# Fitting a minibinder to a pyridoxamine 5'-phosphate oxidase family protein

Target sequence: MSIPVELAELQVKTGEYTWAYLLTVRPEATPHLVSLSTSWHHDGEASALLMSVSAGTARNATAGSVVTLCYPPLNHDGYSLIVDGTASVHDGVAPAGIDAIPEGKALLRFTPTGAVLHRSAAPGFANSATGCANDCLPVDASTT

Starting binder sequence: SPARYVIYIKYRNPDGEPMKLYLVFDPDKAPFRVVSDDVSPDDVDVDDDDDDDVDYRLLGVYIYRLR

Co-folded model of the target and the binder:
Amino acid sequence: MSIPVELAELQVKTGEYTWAYLLTVRPEATPHLVSLSTSWHHDGEASALLMSVSAGTARNATAGSVVTLCYPPLNHDGYSLIVDGTASVHDGVAPAGIDAIPEGKALLRFTPTGAVLHRSAAPGFANSATGCANDCLPVDASTT
Amino acid sequence: SPARYVIYIKYRNPDGEPMKLYLVFDPDKAPFRVVSDDVSPDDVDVDDDDDDDVDYRLLGVYIYRLR
């Protein structure tokens, strides 16, 4: 079950979570996932999520495709918050309140373009070894 | 040919309870939905190396190719 989230509500929604998974696409068109913390940065009227990533993840994220943040549910009845967006590398000095970036890391600026709350529709999902058993994205049913 | 992937994530919530999450990567759509299989954790780059954190945020990640 997916519930659209208005971008204006997103800052409040992300505050209900404690960490996120950043999903990017490798050059060979395979998914890549890392766990990380995000923080909001407001620059005048503009808002973005900032996160520290490896150089490799930054290259994946800025290769021109959509990237996704997934804030996982913190309880069994909870929703995932899934945020799509675009990313760029922050050049220059880290914004106030951001610790110095460790050697070999980059500061990624993620700009949201859409968001949903998602929860599995049925407990039967646990019975499938490959199984997307929920109603939010019937990938197994789209047969390729 | 298009390849679709499933990302299965094992983690613990802040109360220490085991949790799981399934995501689907579809290169023709926003990649944010769900499935599972066995994939080596080496397929995951953990960029936020939380030296002081217990690894409850990411106990295991499995990425599966759908066809």

The target is a pyridoxamine 5'-phosphate oxidase family protein from Ilumatobacteraceae, or possibly one domain of it. The 67-residue binder lies across a largely nonpolar strand surface that includes target Y21, L23, V25, P31 and L33. Beside this surface sit target W19 and a loop running from P72 to H76, which offers hydrogen-bonding partners.

All structures and outcomes here are model predictions, so experiments might show different effects. Each variant is compared with the parent sequence, the best design up to that point.

## The strand surface around target P31

Does the A30N/S36D/I63V variant lose affinity for the target? Binder A30, in strand 3, grazes target D84, loop residue S36 has no lasting partner, and I63, in strand 4, rests on target P31.

No, predicted affinity is preserved, and the parent sequence stays. In a shifted pose, binder D36 hydrogen-bonds to target S120 and binder F32 reaches target P31. However, the shorter V63 only brushes that proline, N30 has no stable contact, and binder L21 leaves target P72. Gains and losses may cancel.

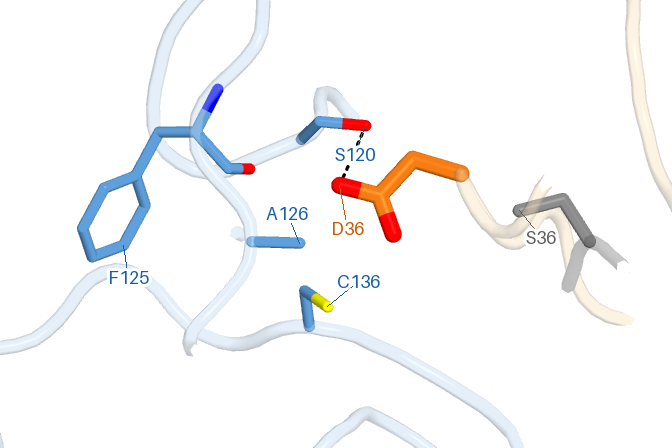
S36D near target S120, F125, A126 and C136, with the old binder laid onto the new pose, the old side chain gray, the new one orange and target residues blue. In every panel, a dashed line is a polar contact in that particular model; the discussion ignores those that don't recur across predictions.

Does the F25Y/V35L/D43Y variant hold on to the target more tightly? Binder F25, in strand 2, lies against target V25 and P31. In the binder's loops, V35 skims target F125 and D43 has no partner.

Seemingly not; its modelled grip stays similar, and the mutations are dropped. Binder Y25 keeps the same packing, suggesting room for a hydroxyl on the ring. L35 and Y43 make no lasting contact, while a shift brings binder F32 against target V66.

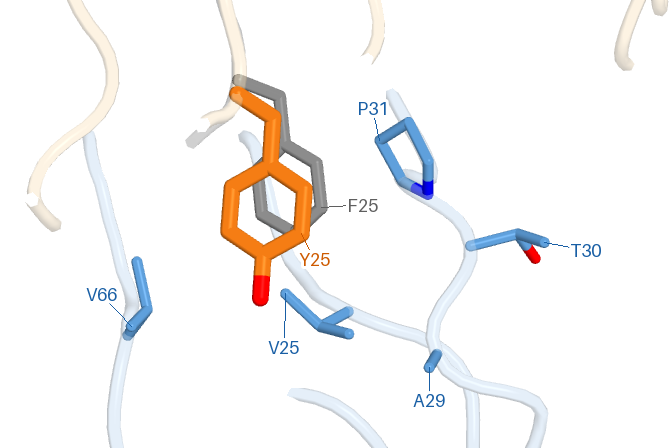
F25Y beside target V25, A29, T30, P31 and V66.

## Target W19 and the P72 to H76 loop

How does V6G/Y11E/S36Y look for binding? In binder strand 1, V6 grazes target T130, while Y11 packs against target W19 and P72 and hydrogen-bonds to the P73 backbone. Binder S36 is unengaged.

Poor; predicted binding deteriorates. The binder adopts a different pose, with E11 bonding to the backbone of target H76, Y36 against target C132 and G6 out of contact. Glutamate probably cannot replace the ring's packing, and glycine may also loosen the strand.

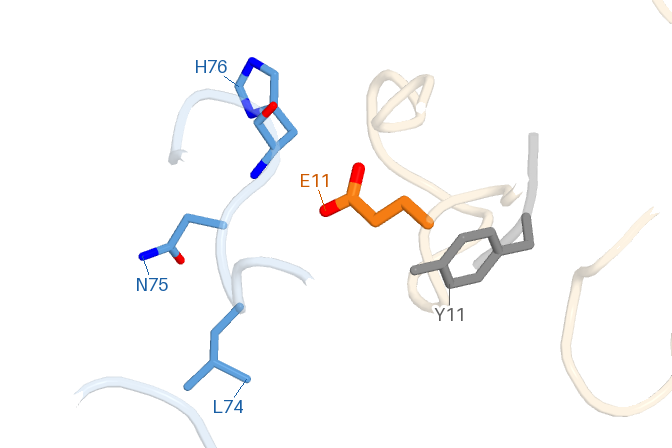
Y11E near target L74, N75 and H76, with the old binder laid onto the new pose.

Could you briefly describe how I7V/Y11Q/M19V/V35F fares against the parent sequence? Besides binder Y11 and V35, it changes I7, which sits on target P31 from strand 1, and M19, which lies along target N75 and H76 from strand 2.

It is predicted to fare far worse. No reliable pose emerges, so new contacts cannot be read. Shrinking several interface side chains together plausibly removes too much packing.

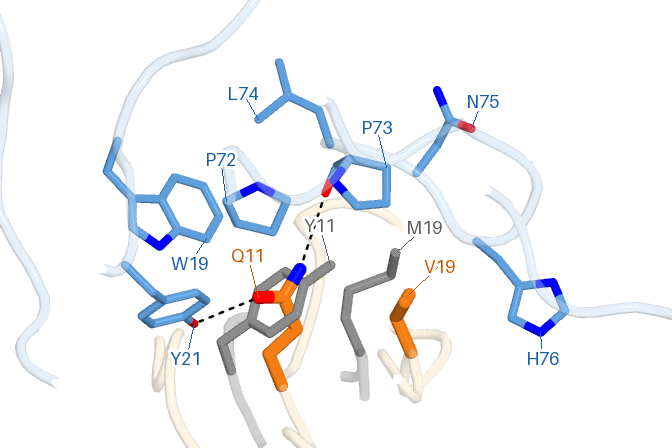
Y11Q and M19V with target W19, Y21 and P72 to H76.

Does R4H/Y11W/R57K disrupt the binder's association with the target? Binder R4 is an unengaged loop residue, and Y11 spans target W19 and P72. Binder R57, also in a loop, leans on target W19, hydrogen-bonds to target S37 and bonds through its own backbone to target Y21.

Yes, modelled association is disrupted. The pose shifts, and binder W11 packs against target W19, P72 and P73 but lacks tyrosine's hydrogen bond. K57 merely brushes target W19. Lost polar contacts at either position could be responsible.

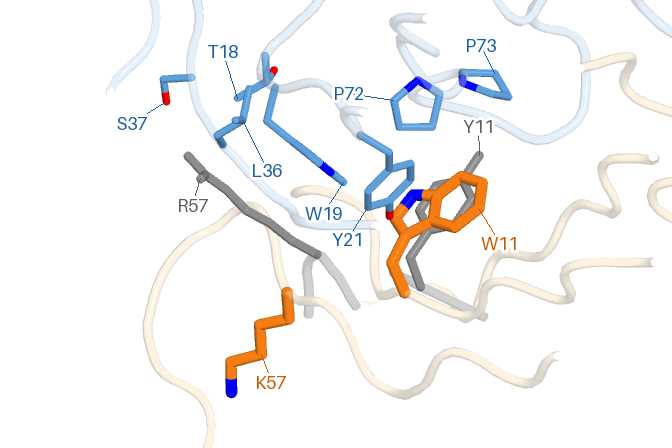
Y11W and R57K among target W19, Y21, S37, P72 and P73.

## Target Y21 and the surrounding surface

Does the I9W/M19Q/L66N variant lose affinity for the target? Binder I9, in strand 1, fits against target Y21 and L33, M19 against target N75 and H76, and loop residue L66 against target V139.

Yes, much of the predicted affinity is lost, and the binder cannot be placed with confidence. Tryptophan may be too bulky for position 9, though the two polar replacements could also cost packing.

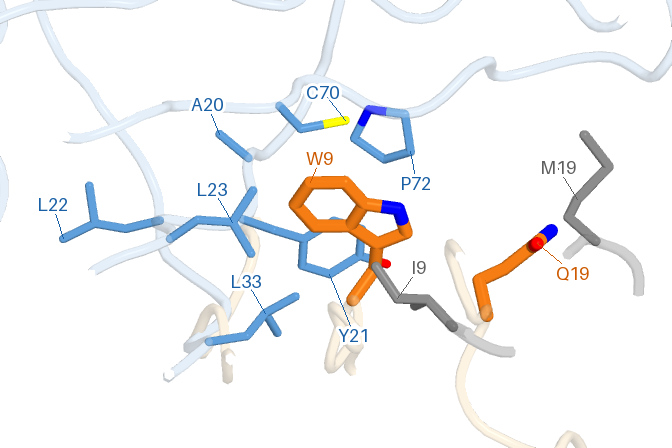
M19Q and I9W near target Y21, L23, L33, C70 and P72, with the variant laid onto the earlier design's pose.

Does the V35T/S36N/D45V/R57G variant hold on more tightly? Of these binder loop residues, only R57 is firmly engaged, with target W19, Y21 and S37.

Seemingly not; its computed grip stays similar, so the parent sequence remains. G57 loses arginine's contacts, T35 and V45 have none, and binder L58 leaves target L33. In the shifted pose, binder N36 hydrogen-bonds to target S120, binder R33 forms a salt bridge with target D84, and binder F32 and Y56 meet target P31 and L36, respectively. R57 thus appears dispensable when other contacts compensate.

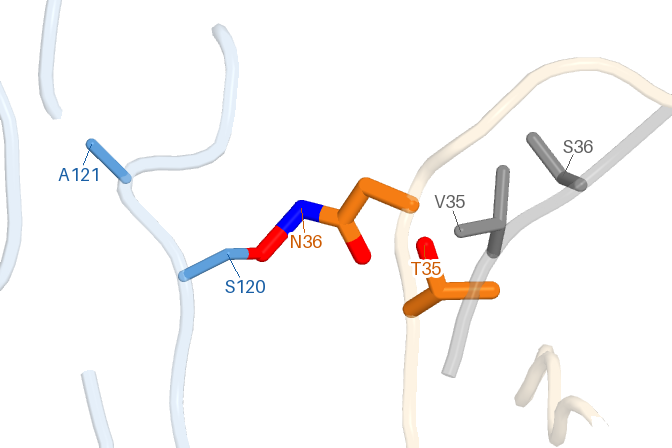
S36N and V35T near target S120 and A121, with the old binder laid onto the new pose.

How does Y11M/V24A/F25A look for binding? The binder's Y11 ring rests on target W19 and P72, and its F25 ring on target V25 and P31. Binder V24, in strand 2, has no steady partner.

Very poor; predicted binding deteriorates sharply, leaving no trustworthy pose. Removing both rings probably weakens separate parts of the interface at once.

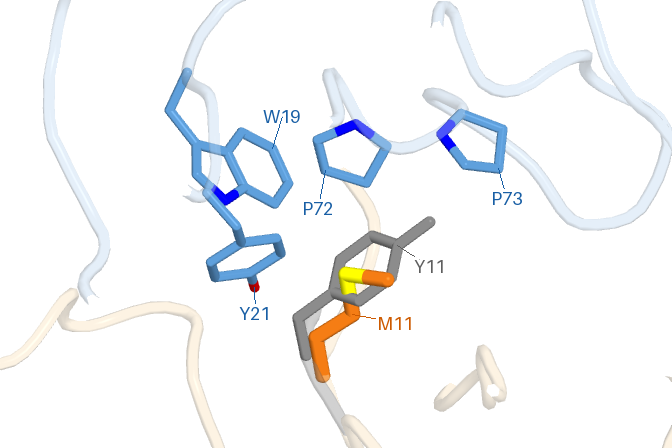
Y11M with target W19, Y21, P72 and P73.

## Binder strands 2 and 3 and the adjoining loop

How does Y22M/V24N/S36L fare compared with the parent sequence? Binder Y22 and V24 lie in strand 2 and, like S36, make no lasting target contact.

It fares about equally in the prediction and is not kept. M22 and N24 remain unengaged, L36 only skims target S120 and A133, and a shift takes binder Y5 off target T30. Little packing changes, which may explain the result.

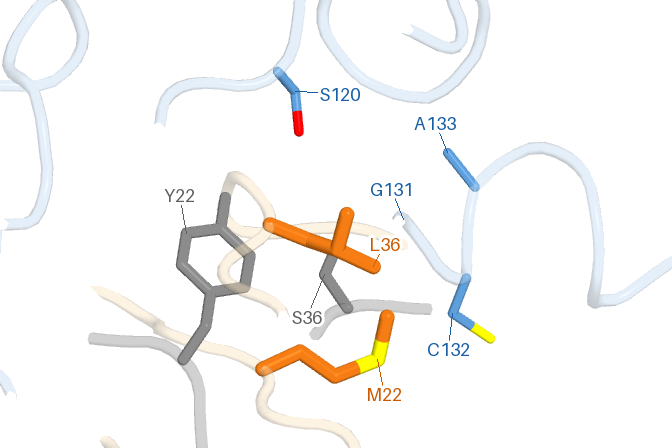
S36L and Y22M with target S120, G131, C132 and A133, the old binder laid onto the new pose.

Does V24L/A30N/S36D disrupt association with the target? Among these binder residues, only A30 touches it, lightly, at target D84.

No, predicted association is promoted, and this variant becomes the parent sequence. Binder N30 hydrogen-bonds to target D84, while D36 packs against target S120 and N134 and bonds to the A121 backbone. As the pose shifts, binder F25 gains target A29 and T30, and binder F32 gains target T24. The polar contacts plausibly help, yet A30N/S36D brought no gain alongside I63V. Keeping I63 or adding L24 may therefore matter, although L24 has no steady target contact.

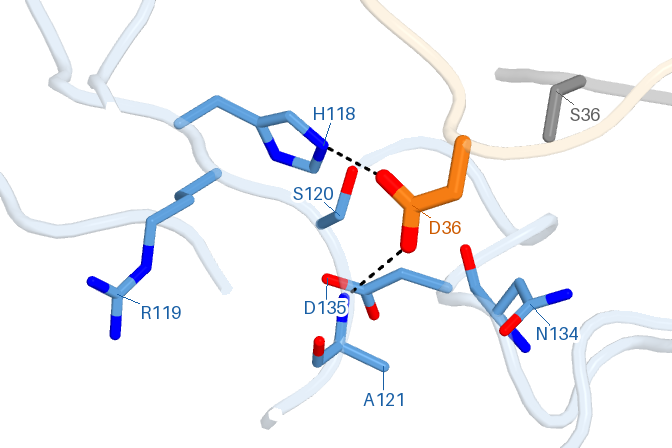
S36D near target H118, S120, A121 and N134, with the old binder laid onto the new pose.

Does the R12L/V35R/S40R variant lose affinity? Binder R12, in strand 1, grazes target W19, while loop residues V35 and S40 are unengaged in this parent sequence.

Yes, computed affinity is lost. L12 still grazes target W19, and neither new arginine finds a partner. Binder L23 gains contact with target L23, but binder N30 loses its bond to target D84. That loss may contribute, though contacts at the mutated positions offer no explanation.

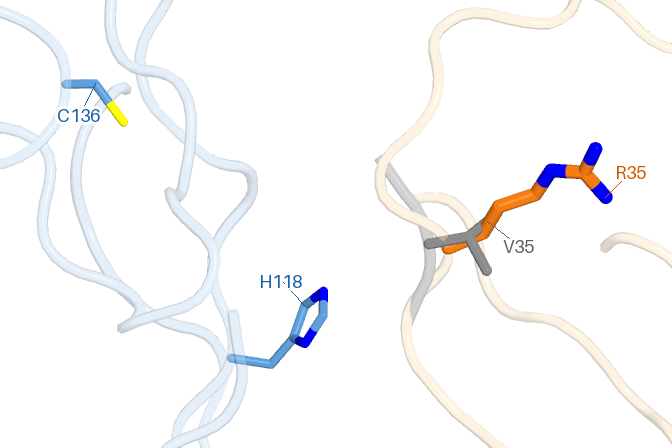
V35R with target H118 and C136.

Does the M19V/L21E/P31L variant hold on more tightly? Binder M19 lies along target N75 and H76, its strand 2 neighbour L21 meets target Y21, and binder P31, in strand 3, meets target V25.

Seemingly not; its predicted grip loosens greatly, with no dependable pose. Burying glutamate's charge at a nonpolar contact is probably costly, and valine lacks methionine's reach, but the effects cannot be separated.

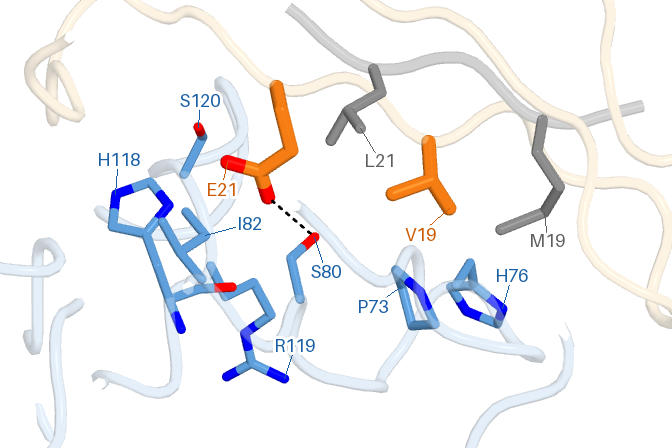
L21E and M19V with target P73, H76, S80, I82 and H118.

## Across the sheet, from target W19 to V66

How does I9V/P31T/D49Y/D55N look for binding? Binder I9 touches target Y21 and L33, and binder P31 touches target V25. The two loop aspartates have no stable partners.

Promising: predicted binding improves, and this becomes the parent sequence. V9 keeps only target Y21, T31 brushes target V66, and Y49 and N55 are unengaged. Binder N30 trades target D84 for packing and a backbone hydrogen bond at target V66. Binder P14 gains target W19, while F25 loses target A29 and T30. These exchanges do not clearly explain the gain. Replacing proline may let strand 3 settle, or removing negative charge may help.

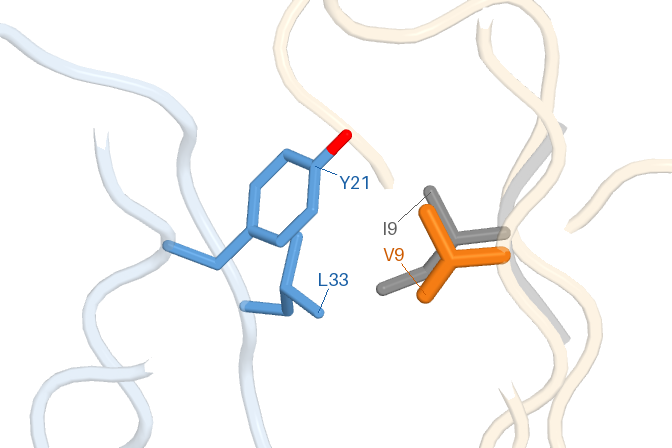
I9V beside target Y21 and L33.

Could you say briefly how V6L/P27A/V35T fares against this parent sequence? Binder V6 and loop residue P27 are unengaged, while V35 now rests on target A129.

It is expected to fare about equally and is set aside. None of the new side chains holds a contact, though binder M19 gains target P73. The lost contact with target A129 seems minor or easily offset.

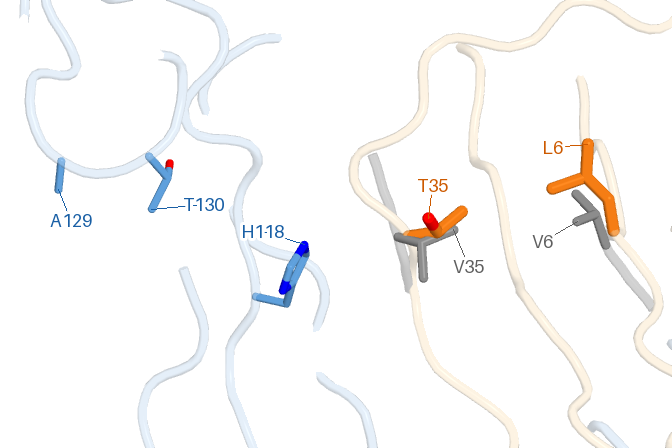
V35T and V6L with target H118, A129 and T130.

Does I7M/M19Y/F25W/F32L disrupt association? Binder I7 and F25 share target P31, with F25 also on target V25, and M19 lines target N75 and H76. Binder F32, in strand 3, now nestles among target L23, T24, V25, P31, V66 and T68.

Yes, predicted association is severely disrupted, and no credible pose remains. Leucine may underfill the space around position 32, while bulkier side chains at 19 and 25 may crowd the interface.

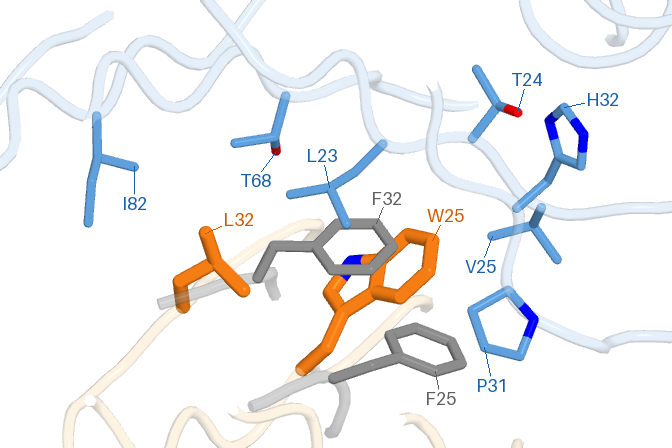
F32L and F25W among target L23, T24, V25, P31, T68 and I82.

Does the Y11V/D37E/R57M/L66V variant lose affinity? Binder Y11 and R57 both lean on target W19 and make hydrogen bonds nearby. Binder loop residues D37 and L66 have no steady partners.

Yes, the modelled loss is large. In a different pose, V11 keeps target W19 but loses P72 and P73, and the other new residues are unengaged. Since an earlier variant tolerates losing R57, Y11V is the likelier cause, though it is not tested alone.

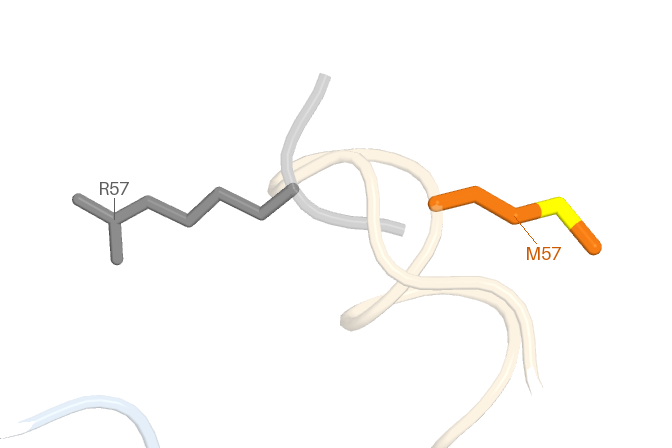
R57M, with the old binder laid onto the new pose and no target residue near enough to draw.

Does the V9I/N30S/F32V variant hold on more tightly? Binder V9 touches target Y21, N30 bonds to the backbone of target V66, and F32 covers the patch around target L23, V25 and T68.

Seemingly not; its predicted grip loosens greatly. I9 regains target L33, but S30 touches target V66 without the hydrogen bond, and V32 reaches only target T68 and I82. The shifted pose brings binder D50 to target V34, while separating binder L21 from target Y21 and binder R33 from target D84. Earlier parent sequences accommodate I9, so the lost ring and hydrogen bond are the stronger suspects.

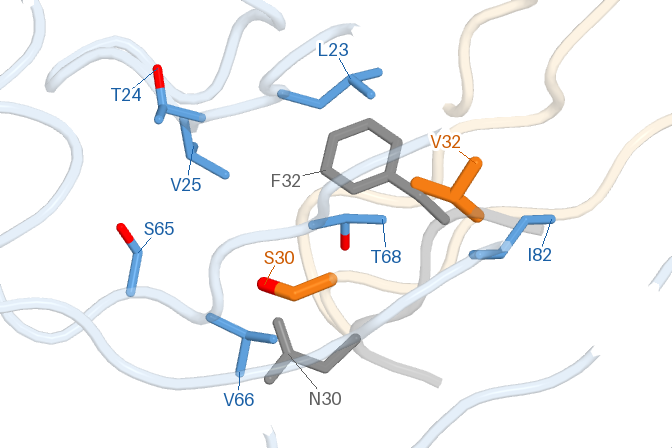
F32V and N30S among target L23, V25, V66, T68 and I82.

## The whole interface

The best design carries I9V/V24L/A30N/P31T/S36D/D49Y/D55N. It is predicted to bind far better than the starting binder, with a confidently modelled interface.

Its sequence: SPARYVIYVKYRNPDGEPMKLYLLFDPDKNTFRVVDDDVSPDDVDVDDYDDDDVNYRLLGVYIYRLR

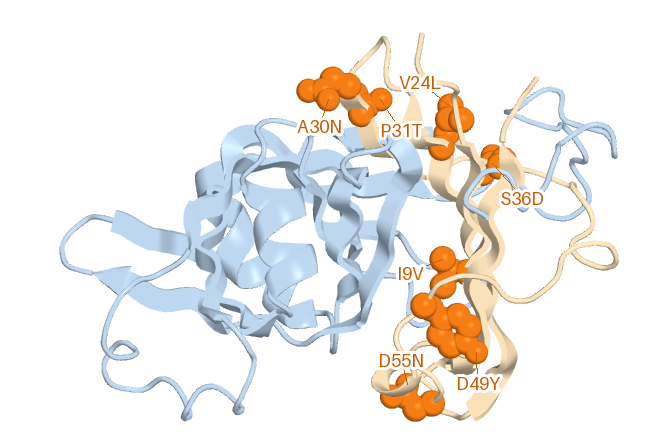
The final complex, with the target pale blue, the binder pale orange and side chains that differ from the start shown as orange spheres.

The predictions favor aromatic anchors on the binder: tyrosine at 11 for target W19, P72 and the P73 backbone, phenylalanine or tyrosine at 25 for target V25 and P31, and phenylalanine at 32 for the neighbouring strand surface. Around them, they favor moderately sized nonpolar side chains, namely binder I7, valine or isoleucine at 9, M19 and L21. Polar contacts complete the favored design, pairing binder N30 with the backbone of target V66, binder R33 with target D84, and binder D36 with target S120.

The predictions disfavor variants that replace binder Y11 or M19, shrink F25 or F32, put tryptophan at 9 or 25, or place a negative charge at 21. Because every variant combines mutations, these preferences are inferred from combinations, and no single mutation can take the credit or the blame.